Engineer: What surface of the target does the binder cover?

Analyst: It covers a patch of loops and adjoining helices on a bacterial glutaredoxin-related protein. The structures are computed rather than measured, so read every effect on binding as a prediction.

Engineer: The target sequence is: MIRIYGMSTCPDCMSVEEQVKGDSRYEVIDIGEHIRNLKEFMHLRDQSPVFDEAKRSGAVGIPCFVLEDGTVTLNPEDAGLHARPEEEGPSCSLDGKGC

The starting nanobody, numbered sequentially along its chain, is: QVQLQESGGGSVQPGGSLTLSCAASGYTDSITFMGWFRQAPGKENEGVAAILIKTGKLTYADSVKGRFTISRDNAKDTVYLRMNSLKPEDTAIYYCASFVLPAGSSSLMAYWGQGTQVTVSS

This is the structural model for those sequences.
Amino acid sequence: MIRIYGMSTCPDCMSVEEQVKGDSRYEVIDIGEHIRNLKEFMHLRDQSPVFDEAKRSGAVGIPCFVLEDGTVTLNPEDAGLHARPEEEGPSCSLDGKGC
Amino acid sequence: QVQLQESGGGSVQPGGSLTLSCAASGYTDSITFMGWFRQAPGKENEGVAAILIKTGKLTYADSVKGRFTISRDNAKDTVYLRMNSLKPEDTAIYYCASFVLPAGSSSLMAYWGQGTQVTVSS
């Protein structure tokens, strides 16, 4: 089972939650719904180097995926999902808005 | 940016009470979550209590339910943690945190206060 840590106020988290709706291969863990879930996420965030860039930039680091083999990743494609579609093209120089 | 300033820490005897406050300033309209965390010596950082701003939903760690109350004053962008029936195991540095979704962004940002010490000793 792949675990997805996210929060309902995060657009990227809402996108992956919709993609996995009704799919028993995935478990969605909302870190805003119970402090126990937030504690689990903060432990991952404190232990894994995948969050180094998020911490540097001040980002929370969600959605976060924990694969069945224990791999922690912030890339939905590593979990068999796709990133939220861009509505206005790539952000700044490479990715459109908000770069 | 959001800046957080904590206050209200101190020393009390077991059974005592303290109220912590966390005043937010800056781009506070984009705050989606505010909460309290604590770290005791030799222990991991632990979530204590939080409020989801959009819904007003409150959540508490099991170890503090019935003793601690989180509340928010929207007019002052301030969150309070009323701590009653304090125990020695509540001794920790208490941190305020906020999650912010900046306009036009899909990434939540986290801002932390500097921490305030709470000591409960006999």
């Amino acid at each position: 089972m792949i675990r997805i840590y996210g929060m309902s106020t995060c657009p990227d988290c809402m996108s992956v939650e919709e993609q996995v709706k009704g799919d028993s291969r995935y478990e969605v863990i909302d870190i805003g719904e119970h402090i126990r879930n937030l504690k689990e996420f903060m432990h991952l965030r404190d232990q894994s180097p995948v969050f180094d860039e998020a911490k540097r930039s001040g980002a929370v680091g969600i959605p976060c995926f924990v694969l069945e083999d224990g791999t922690v990743t912030l890339n939905p494609e590593d979990a068999g999902l796709h990133a939220r579609p861009e509505e206005e093209g790539p952000s700044c120089s490479l990715d459109g808005k908000g770069c | 940016q959001v800046q957080l300033q904590e206050s209200g820490g101190g020393s009390v005897q077991p059974g005592g009470s303290l109220t912590l406050s966390c005043a937010a300033s800056g781009y506070t309209d984009s705050i989606t979550f505010m909460g309290w965390f604590r770290q005791a010596p030799g222990k991991e950082n632990e979530g204590v209590a939080a409020i989801l701003i959009k819904t007003g939903k409150l959540t508490y760690a099991d170890s503090v339910k019935g003793r601690f109350t989180i509340s928010r004053d929207n007019a002052k962008d301030t969150v309070y943690l009323r701590m009653n029936s304090l125990k020695p195991e509540d001794t920790a540095i208490y941190y305020c945190a906020s999650f912010v979704l900046p306009a036009g962004s899909s990434s939540l940002m986290a801002y932390w206060g500097q921490g305030t010490q709470v000591t409960v000793s006999s």

The first round changes the binder's S to N at position 106, in CDR3. Does that tend to improve or spoil binding?

Analyst: It seems to do neither in the predictions. The starting design has no reliable placement on the target, and exchanging small polar side chains does not supply one. The start remains the incumbent, our best design so far.

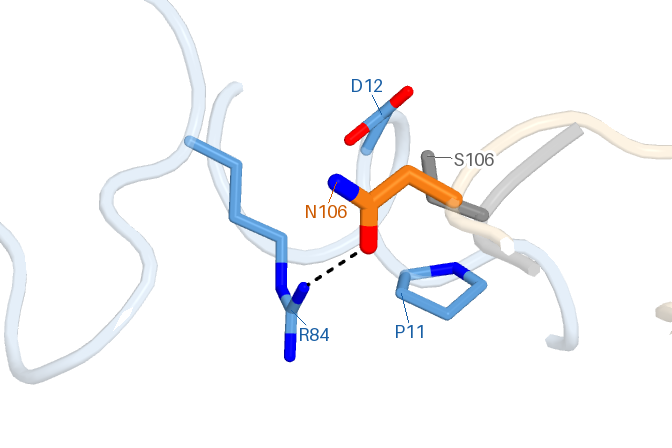
S to N at position 106, with the old side chain gray, the new one orange and target residues P11, D12 and R84 blue. In every panel, a dashed line is a polar contact in that particular model; only those that persist from model to model count as bonds in the text.

Engineer: Would K to R at position 57 in CDR2, with F to Y at 99 and L to I at 108 in CDR3, disrupt binding?

Analyst: Yes, predicted binding suffers, so all are dropped. Each edit is conservative, and with neither design docking convincingly, contacts cannot explain the loss.

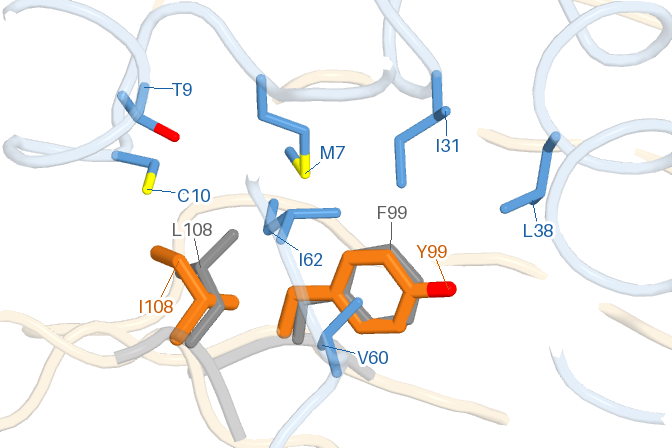
L to I at position 108 and F to Y at 99, with target M7, L38, V60 and I62.

Engineer: Summarise the consequence of L to I at position 52, in CDR2.

Analyst: Essentially unaltered predicted binding. Moving the branch of this hydrophobic side chain leaves the placement uncertain, and the incumbent stays.

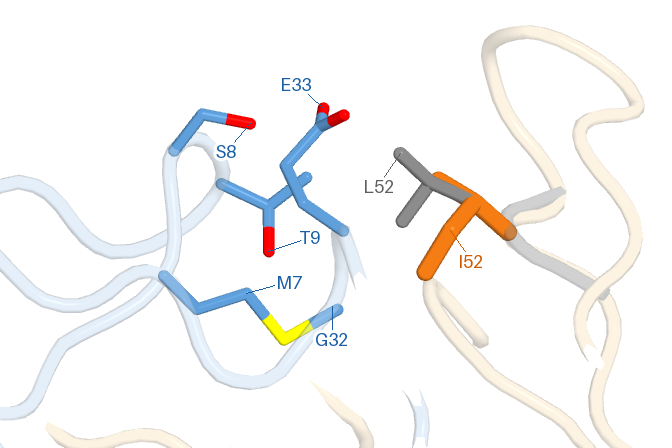
L to I at position 52, with target M7, G32 and E33.

Engineer: Pick the word for binding after S to Q at position 106: stronger or weaker?

Analyst: Neither; it is predicted to be about equal. Like asparagine, the longer amide yields no dependable pose, so serine stays.

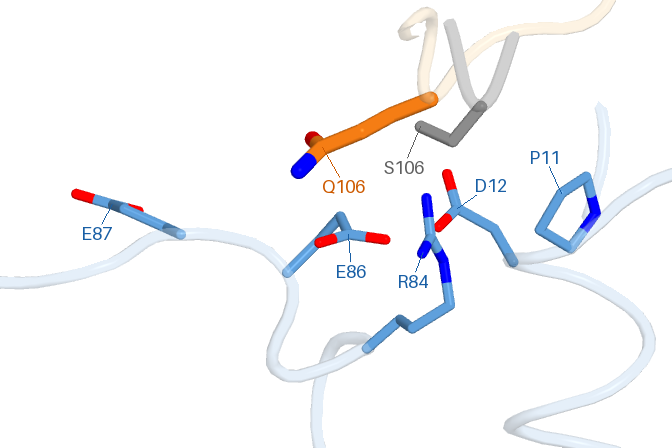
S to Q at position 106, with target P11, D12 and R84.

Engineer: Does K to N at position 57 tend to improve or spoil binding?

Analyst: Neither, as modelled. The asparagine gives up the positive charge and makes no consistent contact with the target. The edit is not kept.

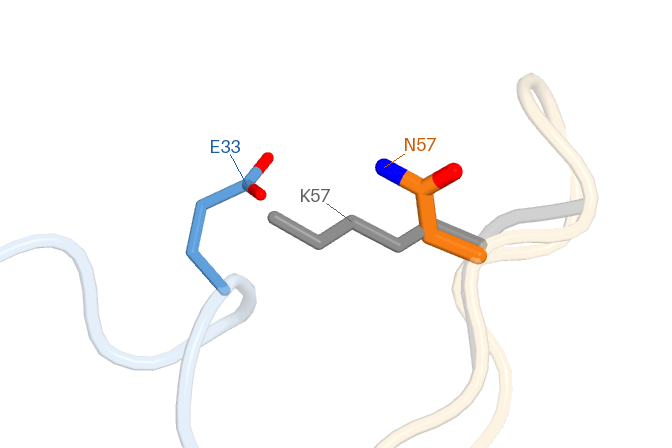
K to N at position 57, with target E33.

Engineer: Would F to R at position 99 disrupt binding?

Analyst: Yes, binding is predicted to weaken, and phenylalanine stays. A charge may be a poor substitute for a hydrophobic ring here, but neither pose is trustworthy enough to show why.

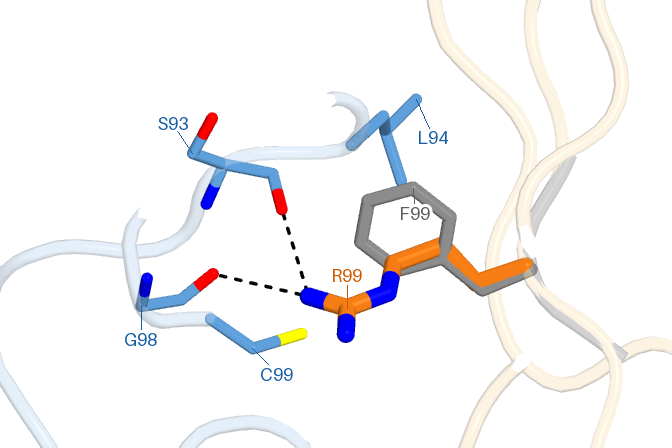
F to R at position 99, with the old binder laid onto the new pose and target S93, L94, G98 and C99.

Engineer: Summarise the consequence of A to I at position 110, in CDR3.

Analyst: Enhanced predicted binding, making this the new incumbent. The binder now has a credible pose, in which I110 forms a backbone-to-backbone hydrogen bond with target G58 and rests against target V60. The larger, beta-branched side chain plausibly adds hydrophobic contact while favoring the extended backbone that such pairing needs.

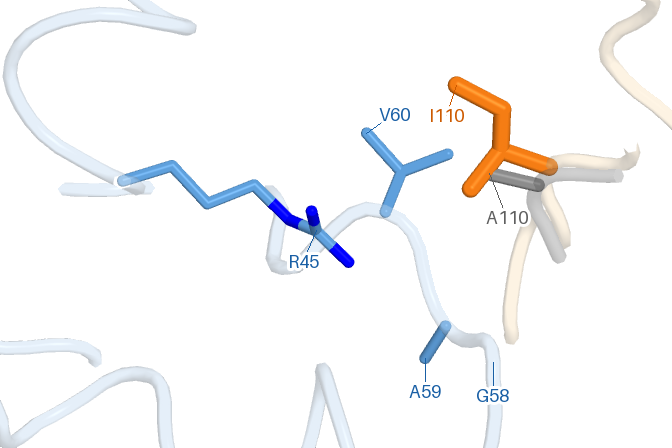
A to I at position 110, with target R45, G58, A59 and V60.

Engineer: On that incumbent, is binding stronger or weaker with L to V at position 108?

Analyst: About equal in the predictions, so leucine stays. Both residues lie against target V60 and hydrogen-bond to it through the backbone. Valine also touches target C10 and I62, without evident benefit. The shared backbone pairing may matter more than the exact aliphatic shape.

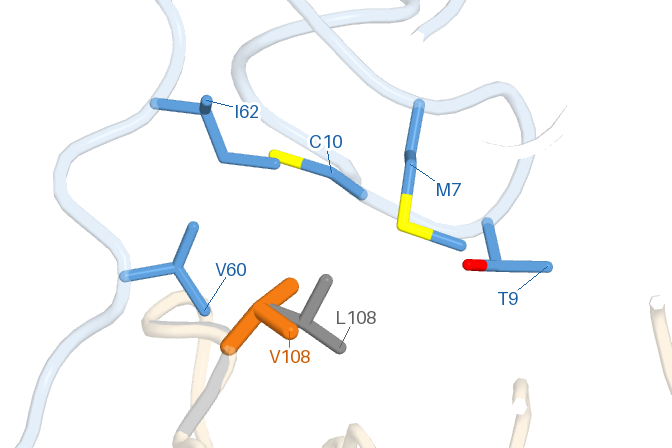
L to V at position 108, with target C10, V60 and I62.

Engineer: This round combines F to D at position 99, S to Y at 106 and L to F at 108. Does it improve or spoil binding?

Analyst: It spoils predicted binding badly and is discarded. In the incumbent, F99 nestles among target M7, I31, L38 and V60, S106 grazes the area around target P11, and L108 pairs with target V60. The variant has no reliable pose. Burying aspartate among hydrophobic residues is probably costly, though either new ring could contribute.

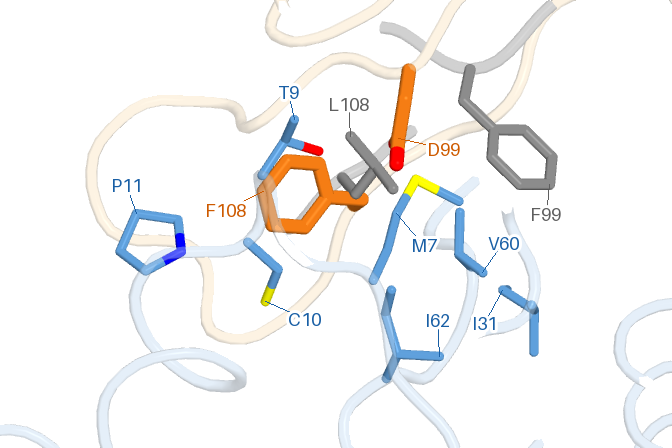
L to F at position 108 and F to D at 99, with target M7, I31, V60 and I62.

Engineer: Would L to M at position 101, in CDR3, disrupt binding?

Analyst: No, modelled binding looks undisturbed. Flexible methionine keeps leucine's contact with target P11 and reaches target C10, while a salt bridge between binder D62 and target R36 disappears. With no net gain, leucine stays.

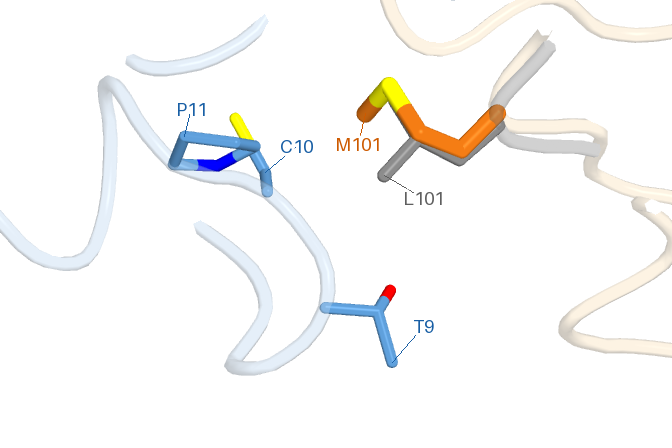
L to M at position 101, with target T9, C10 and P11.

Engineer: Summarise the consequence of M to R at position 109, in CDR3.

Analyst: Enhanced binding is predicted, and the edit joins the incumbent. Methionine lies against target G58 and A59; arginine keeps the G58 contact and hydrogen-bonds to the backbone of target S57. Nearby, binder S106 gains packing against target P11 and a backbone bond with target D12, which binder S107 also hydrogen-bonds. Securing one part of CDR3 may help seat the rest.

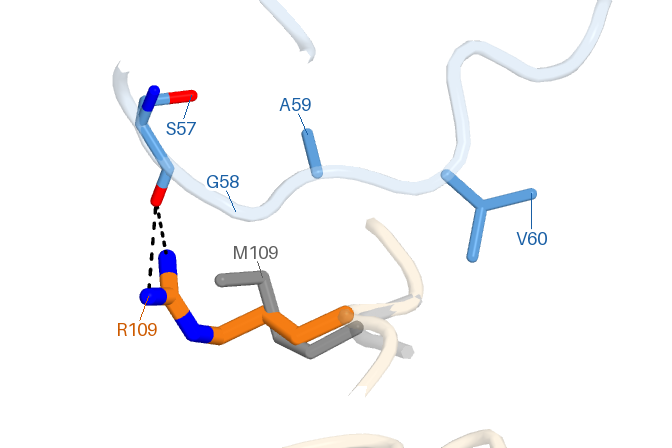
M to R at position 109, with target S57, G58 and A59.

Engineer: Take T to S at position 32 in CDR1, L to V at 101 and S to L at 106. Stronger or weaker?

Analyst: Far weaker by prediction, so none is kept. In the incumbent, T32 touches and hydrogen-bonds to target T9, L101 meets target P11, and S106 bonds to target D12. The variant no longer docks convincingly. Losing serine's hydroxyl and trimming the other side chains could each hurt, but their effects cannot be separated.

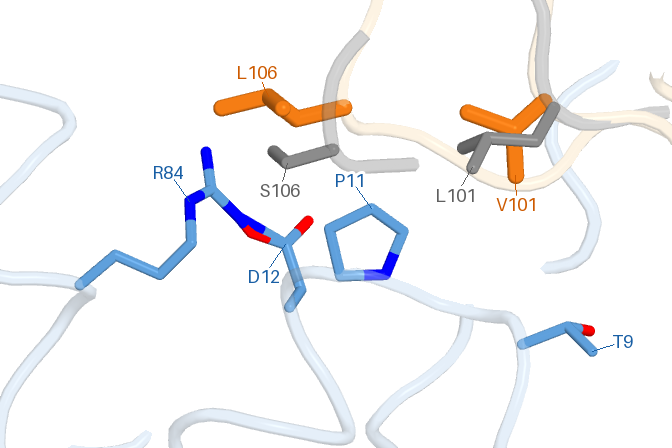
S to L at position 106 and L to V at 101, with target T9, P11 and D12.

Engineer: Does I to V at position 110 tend to improve or spoil binding?

Analyst: It is expected to do neither, and isoleucine stays. Valine preserves the bond with target G58 and the packing against target V60, suggesting that either beta-branched hydrophobe serves. Elsewhere, binder L52 gains contact with target G32, while binder F99 loses target L38 and binder S107 loses its bond to target D12.

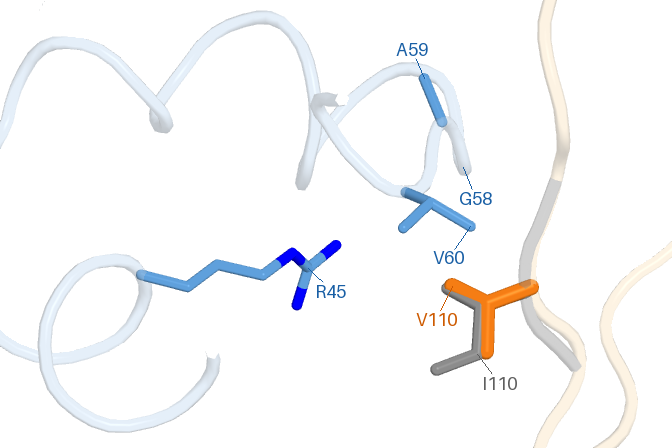
I to V at position 110, with target G58, A59 and V60.

Engineer: Would F to M at position 33 in CDR1, L to A at 58 in CDR2 and S to A at 105 in CDR3 disrupt binding?

Analyst: No, they enhance predicted binding, and all carry forward. M33 keeps the ring's contacts with target M7 and G32 but loses L38. Before and after, binder position 58 has no stable contact and 105 only brushes target P11.

The interface shifts around them. Binder F37 meets target M42, binder L52 meets target G32, and binder S107 bonds to the backbone of target I62. Binder K57, F99 and S106 lose packing against target E33, M7 and P11, respectively. The fit may be better overall, but no single edit can take the credit.

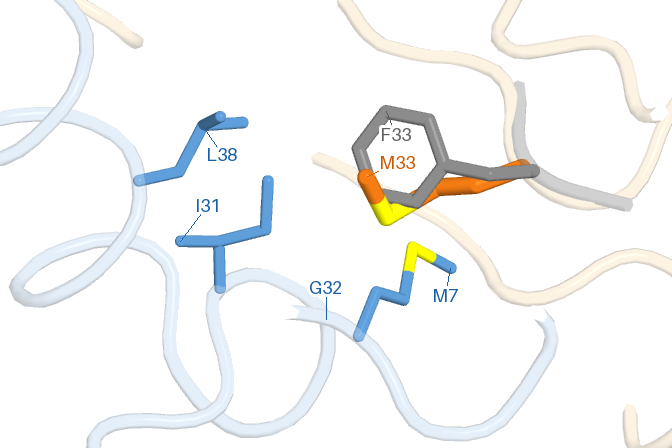
F to M at position 33, with target M7, I31, G32 and L38.

Engineer: Summarise the consequence of M to V at position 34, in CDR1.

Analyst: Enhanced computed binding, giving a new incumbent. Neither residue steadily touches the target, so the effect is probably indirect, perhaps through how the loop sits on the nanobody's core. Binder M33 now reaches target L38 and binder K57 bonds to the backbone of target E33, although binder T32 loses its packing against target T9.

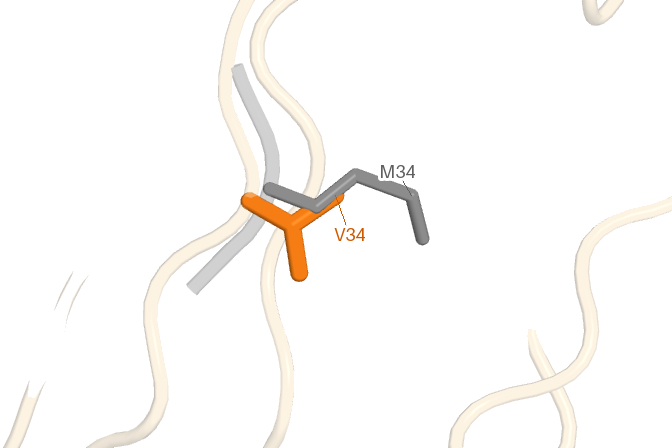
M to V at position 34, with no target residue close enough to be drawn.

Engineer: Consider T to N at position 59 in CDR2, S to Y at 106 and I to Y at 110. Stronger or weaker?

Analyst: Much weaker, as predicted, and the incumbent stands. N59 retains threonine's contacts with target H34 and I35. Y110 retains those with target G58 and V60, adding packing and a hydrogen bond with target R45. Y106, however, gives up the bonds to target D12 and lies against target R84, G89 and P90. Binder M33 and F37 also lose target L38 and M42, and binder K57 loses its bond to the target backbone. Releasing D12 is a plausible cause, though this round does not isolate it.

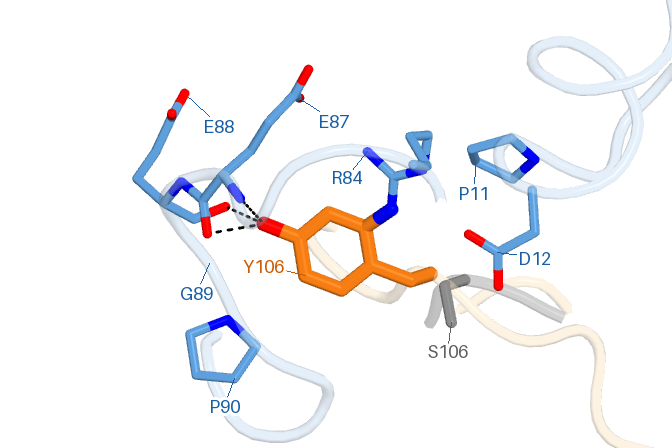
S to Y at position 106, with target D12, R84, G89 and P90.

Engineer: Does L to Y at position 101 tend to improve or spoil binding?

Analyst: It spoils modelled binding severely, so leucine stays. Tyrosine still touches target P11, but binder S106 loses its bonds to target D12, and binder S107 its bond to target I62. New packing of binder T32 and A50 against target T9 and I35 does not compensate. Since methionine is tolerated, the rigid, bulky ring probably displaces the neighboring stretch of CDR3.

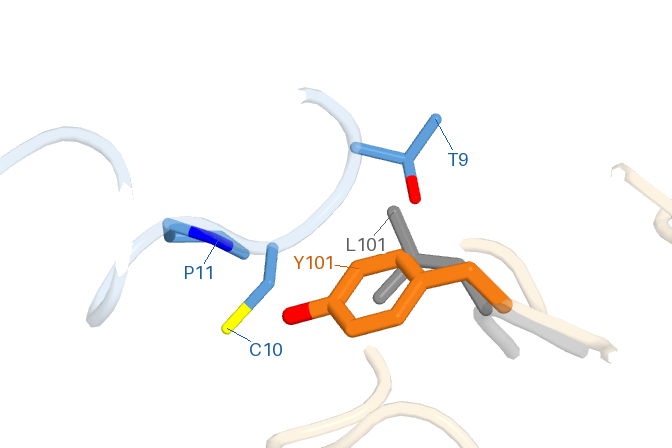
L to Y at position 101, with target T9, C10 and P11.

Engineer: Would L to G at position 52, T to V at 59 and A to Y at 105 disrupt binding?

Analyst: Yes, predicted binding is heavily disrupted, and the edits are dropped. In the incumbent, L52 touches target G32, T59 packs against target H34 and I35 and bonds to the latter's backbone, and A105 skims target P11. The variant has no dependable placement. Glycine removes a side chain, valine removes a hydroxyl and tyrosine adds bulk; any could be responsible.

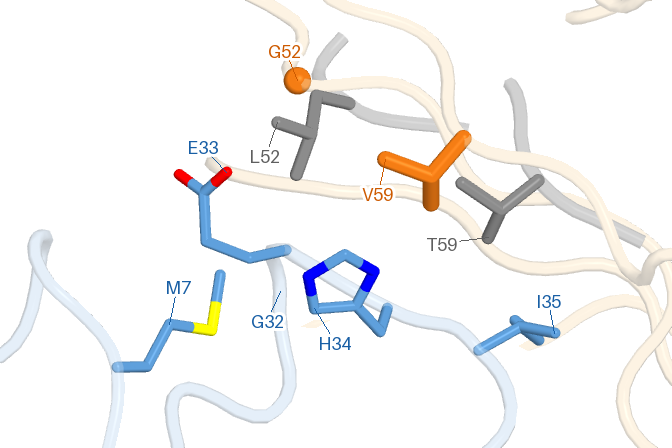
T to V at position 59 and L to G at 52, with target G32, H34 and I35.

Engineer: Which design comes out best overall?

Analyst: The incumbent from round fifteen: QVQLQESGGGSVQPGGSLTLSCAASGYTDSITMVGWFRQAPGKENEGVAAILIKTGKATYADSVKGRFTISRDNAKDTVYLRMNSLKPEDTAIYYCASFVLPAGASSLRIYWGQGTQVTVSS

It carries M33, V34, A58, A105, R109 and I110. Its predicted binding is far better than the start's, and its interface is modelled with confidence.

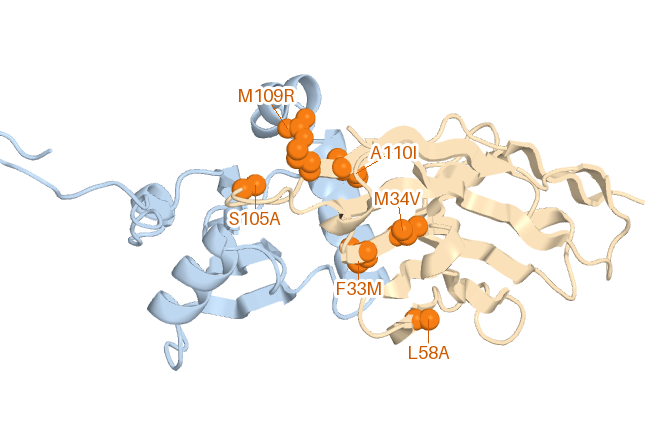
The final complex, with the target pale blue, the binder pale orange and side chains that differ from the start as orange spheres.

Engineer: What does this target want from a binder?

Analyst: The predictions favor a CDR3 that pairs its backbone with target G58 and V60, using leucine or valine at binder position 108 and isoleucine or valine at 110. Between them, arginine at 109 reaches the backbone of target S57.

They also favor hydrophobic cover: binder M33 and F99 over target M7, L38 and V60, leucine or methionine at 101 against target P11, and framework F37 and W112 against target M42. Valine at binder position 34 appears to help indirectly. Polar contacts complete the site, with binder S106 bonding to target D12, S107 to the backbone of target I62, T59 to that of target I35, K57 to target E33 and E44 to target H43.

The predictions argue against tyrosine at binder position 101 and charge at 99. More tentatively, because those edits come in groups, they disfavor bulky hydrophobic or aromatic residues at 106 and stripping the side chain from 52 or the hydroxyl from 59.